Side-chain replacements in a minibinder for an actinomycete SnoaL-like protein

Target, a SnoaL-like protein or one domain of it: MNCLHRLMVSHHDHLADWLSEGKPGSFQAFLDAHDPDFSLVTVPGELLDLAALRSGLSRGGGSRPGLRIRISDMTHLIPGVCQFREQHEVDNRVVDMRIVTAVVRDGRVLGLQETARPVAED

Starting binder, 70 residues: MLEDYVRRLEDFLRRHGVPYTEEQARGLAKIFMDHDDFDPDSVKFALHVNGFRARLSDEELMEMVREVQR

The site on the target includes a helical stretch from Ala52 to Gly60, the following loop with Ser63 and Arg64, and strands bearing Leu40, Thr42, Glu46, Leu48 and Arg98. The starting binder meets it through helices 2 and 3 and neighbouring loops. All structures and outcomes described here are computed, not measured. Each variant is built on and compared with the reference, the best design so far, which is initially the starting binder.

H48Y replaces a histidine in binder helix 3 that packs against target Leu40 and Thr42 and hydrogen-bonds to Arg98 through both backbone and side chain. Predicted engagement of the target wanes. The variant cannot be placed on the target with confidence, so its contacts are unknown. The longer tyrosine may be unable to reproduce the histidine's fit and bonding.

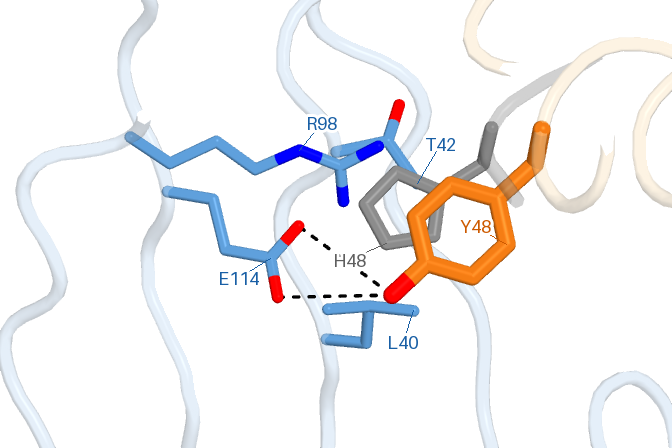
H48Y near target Leu40, Thr42, Arg98 and Glu114, with the old side chain gray, the new one orange and target residues blue. Only one of the repeated predictions is pictured each time, with dashes for its possible hydrogen bonds; the text goes by what most predictions agree on, which may be fewer bonds.

F52M/R53V alters the loop after helix 3. Binder Phe52 only grazes target Pro44, whereas Arg53 lies against target Val43 and Ala116, forms a salt bridge with Asp96 and hydrogen-bonds to the Arg117 backbone. The pair lowers predicted affinity, and again no reliable binding arrangement emerges. Valine lacks arginine's reach and charge, a plausible cause, although neither replacement is tested alone.

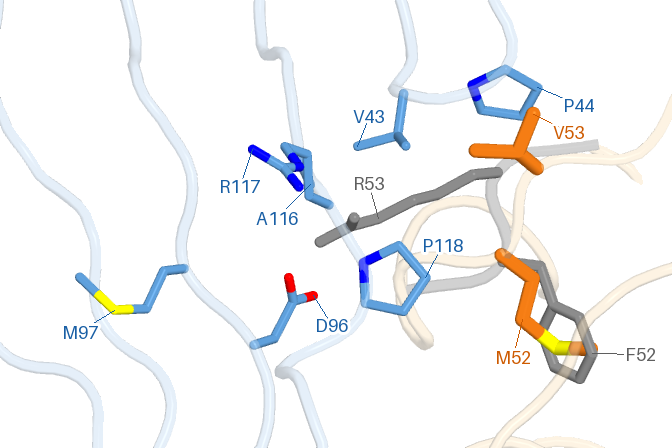
F52M/R53V near target Val43, Pro44, Asp96, Ala116 and Arg117.

D36N/D37E changes two binder loop aspartates whose backbones hydrogen-bond to target Arg59. Relative to the reference, modelled binding is about the same. Glu37 keeps its bond, while Asn36 has no persistent contact. Bonding through the backbone probably leaves some freedom in the side chain.

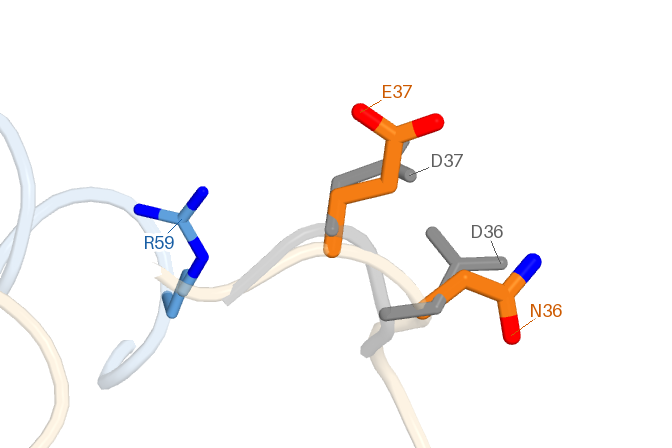
D36N/D37E beside target Arg59.

A46L replaces a helix 3 alanine with no lasting target contact. Predicted engagement intensifies greatly, and this variant becomes the reference. Binder Leu46 now packs against target Gly56. Elsewhere, binder Asn50 meets target Arg64, and binder Asp41 shifts from target Ala52 to Leu48. Glycine has no side chain, so it probably leaves a hollow on the target helix that leucine can fill and alanine cannot reach.

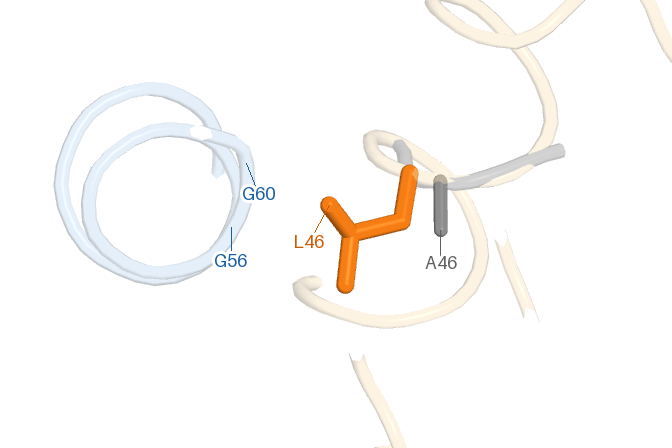
A46L beside target Gly56 and Gly60.

F38V/R55S affects two binder loops: Phe38 rests on target Arg59, and Arg55 forms a salt bridge with target Glu46. Together the replacements reduce expected affinity. Val38 still touches the arginine, and binder Ser55 hydrogen-bonds to the glutamate. Binder Asp36 loses its bond to target Arg59, and binder Val49 loses contact with target Leu19. The smaller nonpolar surface, the lost charge pair or both may be responsible.

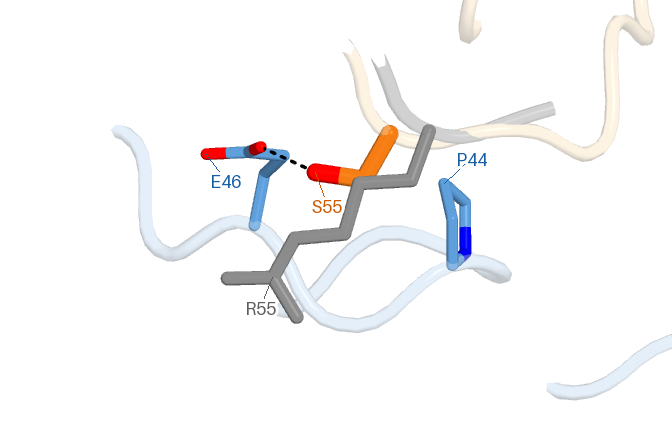
R55S near target Pro44 and Glu46.

I31V/S42G shortens Ile31 in binder helix 2, which touches target Arg59, Gly60 and Ser63, and Ser42 in helix 3, which touches target Ser55. Computed binding improves, and both replacements are carried forward. Val31 retains only the Arg59 contact, and Gly42 lies lightly against the target helix. Binder Asp39 gains a hydrogen bond to target Ser55, and binder Asp41 and Phe45 reach target Ala52, although Phe45 leaves target Gly56 and binder Arg53 loses its bond to target Arg117. Smaller side chains may let the helices settle together more favorably, but their separate effects are unresolved.

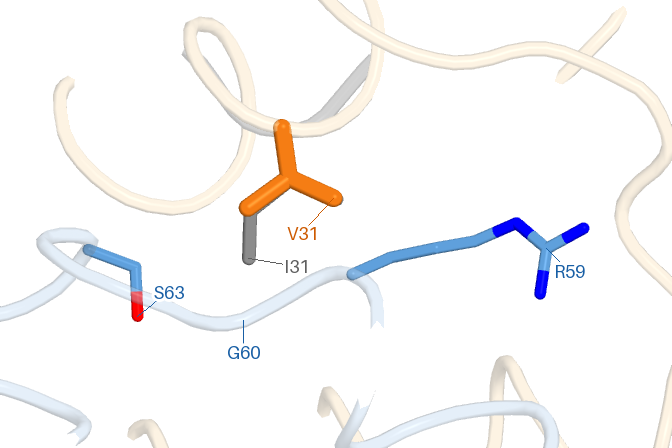
I31V near target Arg59, Gly60 and Ser63.

K44R replaces a helix 3 lysine that packs against target Glu46 and Leu48 and pairs with the glutamate's charge. Predicted engagement is essentially unchanged, so the reference stands. Arginine makes the same contacts, with minor rearrangements elsewhere, suggesting that either long, positively charged side chain serves.

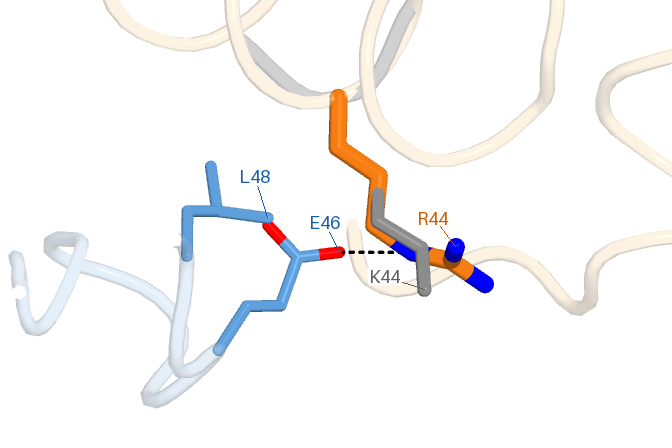
K44R beside target Glu46 and Leu48.

D37E/L56M involves binder Asp37, whose backbone bonds to target Arg59, and Leu56, a loop residue that just brushes target Glu46. The pair leaves modelled affinity about where it was. Both new residues behave like the old ones, as might be expected of conservative replacements. Binder Arg53 regains its bond to target Arg117, while binder Asp36 loses its bond to target Arg59.

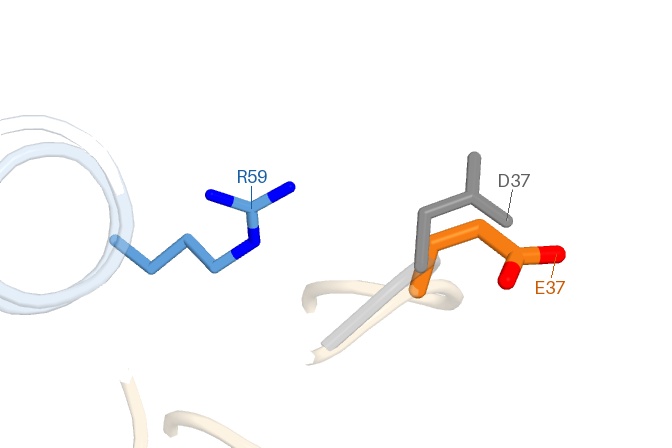
D37E beside target Arg59.

H48Q/V49F changes adjacent residues of binder helix 3. In the reference, His48 touches target Leu40, Thr42 and Glu114 and bonds to Arg98, while Val49 packs against target Leu19 and Leu57 and bonds through its backbone to Arg64. Predicted binding deteriorates sharply. Gln48 hydrogen-bonds to target Glu114 and the Val43 backbone, but gives up Leu40 and the side-chain bond to Arg98. Phe49 keeps the valine's contacts and adds target Leu15. Loss of the histidine's fit, crowding by phenylalanine or both could outweigh the new contacts.

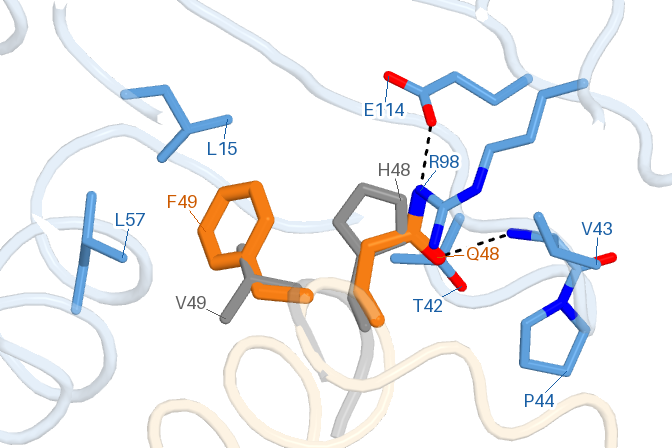
H48Q/V49F among target Leu15, Thr42, Val43, Leu57, Arg98 and Glu114.

R14D reverses a charge in binder helix 1, at a position with no regular target contact. Expected engagement stays about level. The aspartate makes no steady contact either, which probably explains the tolerance.

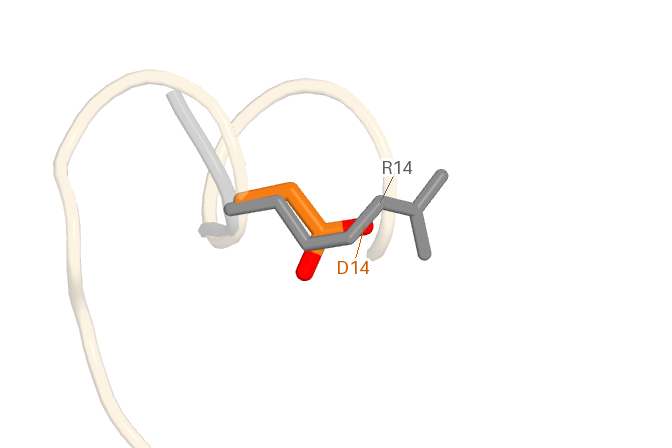
R14D, with no target residue close enough to be drawn.

E23R/H35N replaces Glu23 in binder helix 2, salt-bridged to target Arg93, and the loop residue His35, which lies against target Arg59 and bonds to its backbone. This makes little difference to predicted affinity. Arg23 packs on target Val90 and pairs with Asp91, and Asn35 preserves the histidine's contacts. With both acidic and basic target residues nearby, position 23 can apparently find a partner for either charge.

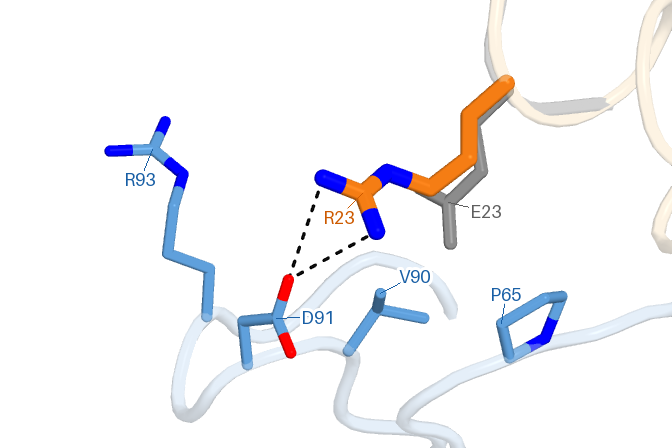
E23R near target Pro65, Val90, Asp91 and Arg93.

L61I replaces a leucine in binder helix 4 that has no sustained target contact. Computed binding remains comparable to the reference. Isoleucine also stays off the interface, and although binder Phe45 picks up target Phe38, that contact brings no evident benefit.

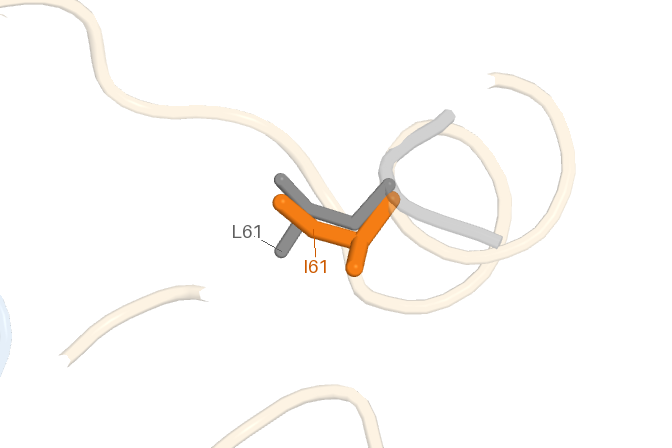
L61I, with no target residue near enough to be drawn.

D41R/H48R introduces arginines into binder helix 3, replacing Asp41, which touches target Leu48 and Ala52, and His48, with its contacts to target Leu40, Thr42, Arg98 and Glu114. Modelled engagement weakens. Arg41 bonds to the target Leu47 backbone and pairs with Asp49. Arg48 pairs with target Glu114, but loses the side-chain bond to Arg98 and brings a positive charge close to it. Repulsion may contribute, though position 41 is not excluded. A need for histidine's particular shape and bonding would fit the tyrosine, glutamine and arginine results alike.

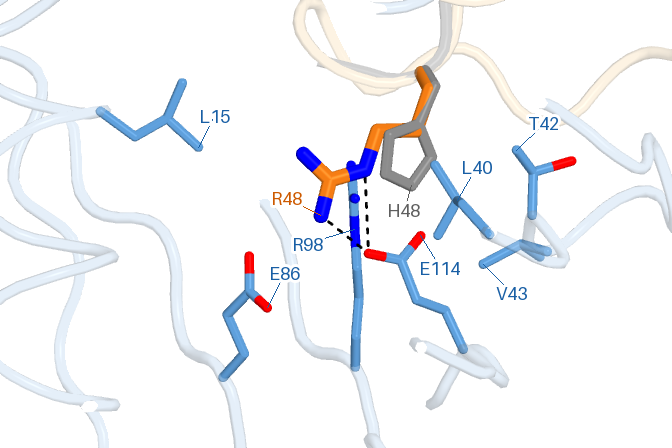
H48R among target Leu40, Thr42, Glu86, Arg98 and Glu114.

E23P/D39N/F45Y replaces binder Glu23, paired with target Arg93; Asp39, hydrogen-bonded to target Ser55; and Phe45, packed among target Leu40, Leu48, Ala52, Leu53 and Leu57. The combination keeps predicted affinity roughly constant. Pro23 has no stable contact, Asn39 retains the hydrogen bond, and Tyr45 occupies the same nonpolar patch. The salt bridge seems dispensable, and either aromatic ring appears to fit.

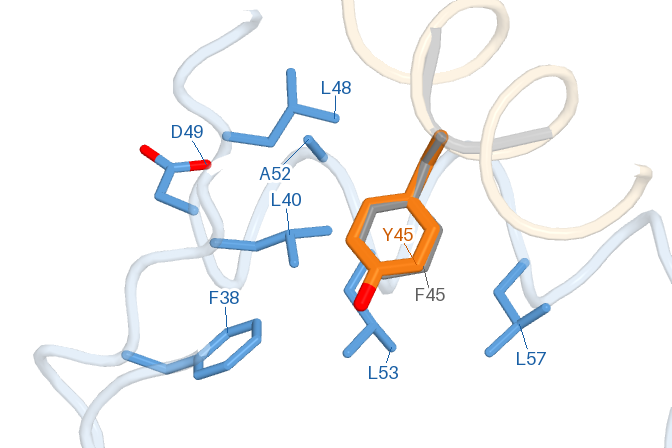
F45Y among target Phe38, Leu40, Leu48, Ala52, Leu53 and Leu57.

P19E/K44R/N50H replaces binder Pro19, a loop residue without steady target contact; Lys44, which lies against target Glu46 and Leu48; and Asn50 in helix 3, which touches target Arg64. Predicted binding improves, and the variant becomes the reference. Glu19 stays off the interface, and Arg44 repeats the lysine's contacts. His50 packs against target Ser63 and Arg64 and hydrogen-bonds to the serine. Binder Glu23 switches from target Arg93 to Arg64, while binder Arg55 loses its salt bridge. Because K44R alone was neutral, His50 is the likeliest contributor, but no variant isolates it.

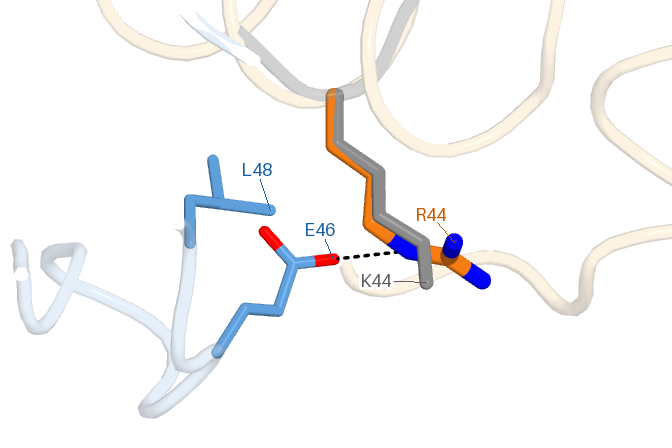
K44R next to target Glu46 and Leu48.

F38R/D39H changes binder Phe38, resting on target Arg59, and Asp39, bonded to target Ser55. Expected engagement declines. Arg38 makes no lasting contact, and His39 scarcely reaches the serine. Binder Asp36 trades its backbone bond to target Arg59 for a salt bridge, and binder His35 loses that arginine altogether. The loop's hold appears disrupted, perhaps because it lacks the aromatic ring, as in the valine variant, though His39 may share responsibility.

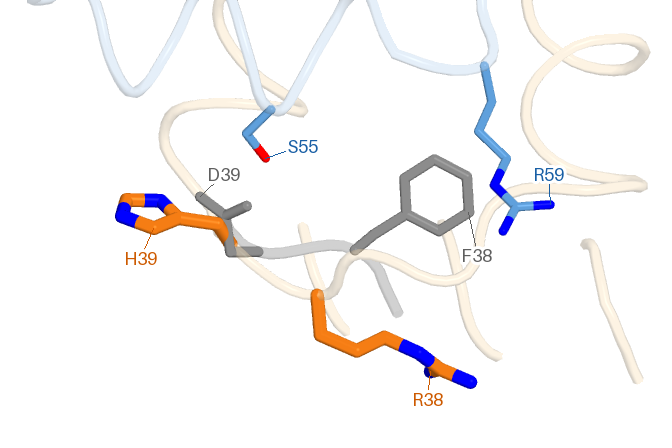
F38R/D39H near target Ser55 and Arg59.

The best design carries P19E/I31V/S42G/K44R/A46L/N50H. It is predicted to bind far better than the starting binder, and its interface is modelled with confidence.

Final binder: MLEDYVRRLEDFLRRHGVEYTEEQARGLAKVFMDHDDFDPDGVRFLLHVHGFRARLSDEELMEMVREVQR

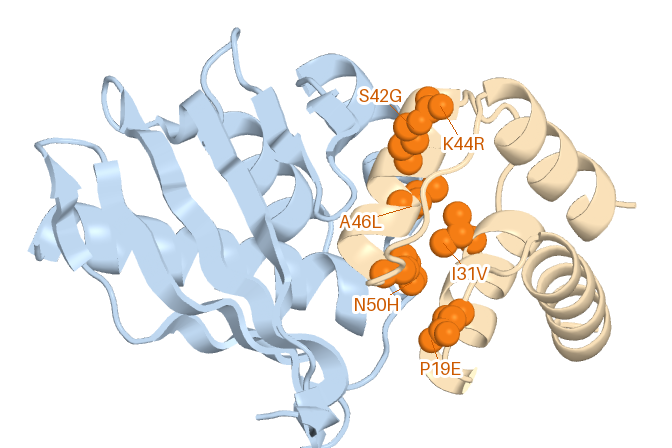
The final complex, with the target pale blue, the binder pale orange and side chains that differ from the start as orange spheres.

The predictions favor an interface centred on binder helix 3: leucine at 46 over target Gly56, an aromatic ring at 45 in the leucine-rich patch, and histidine at 48 between target Leu40, Thr42 and Arg98. They also favor keeping Val49 against target Leu19 and Leu57, and lysine or arginine at 44 opposite target Glu46. On evidence from combined replacements, they prefer small residues at binder positions 31 and 42, histidine at 50 against target Ser63 and Arg64, and arginine at 53 for target Asp96. The binder loop around target Arg59 fares best with Phe38 retained and aspartate or asparagine at 39 to bond with target Ser55. Binder positions 14, 23, 37 and 61 appear tolerant. The main things to avoid are replacing His48 and, less certainly, enlarging Val49 or removing Phe38, Arg53 or Arg55. New hydrogen bonds or salt bridges alone do not ensure better predicted binding.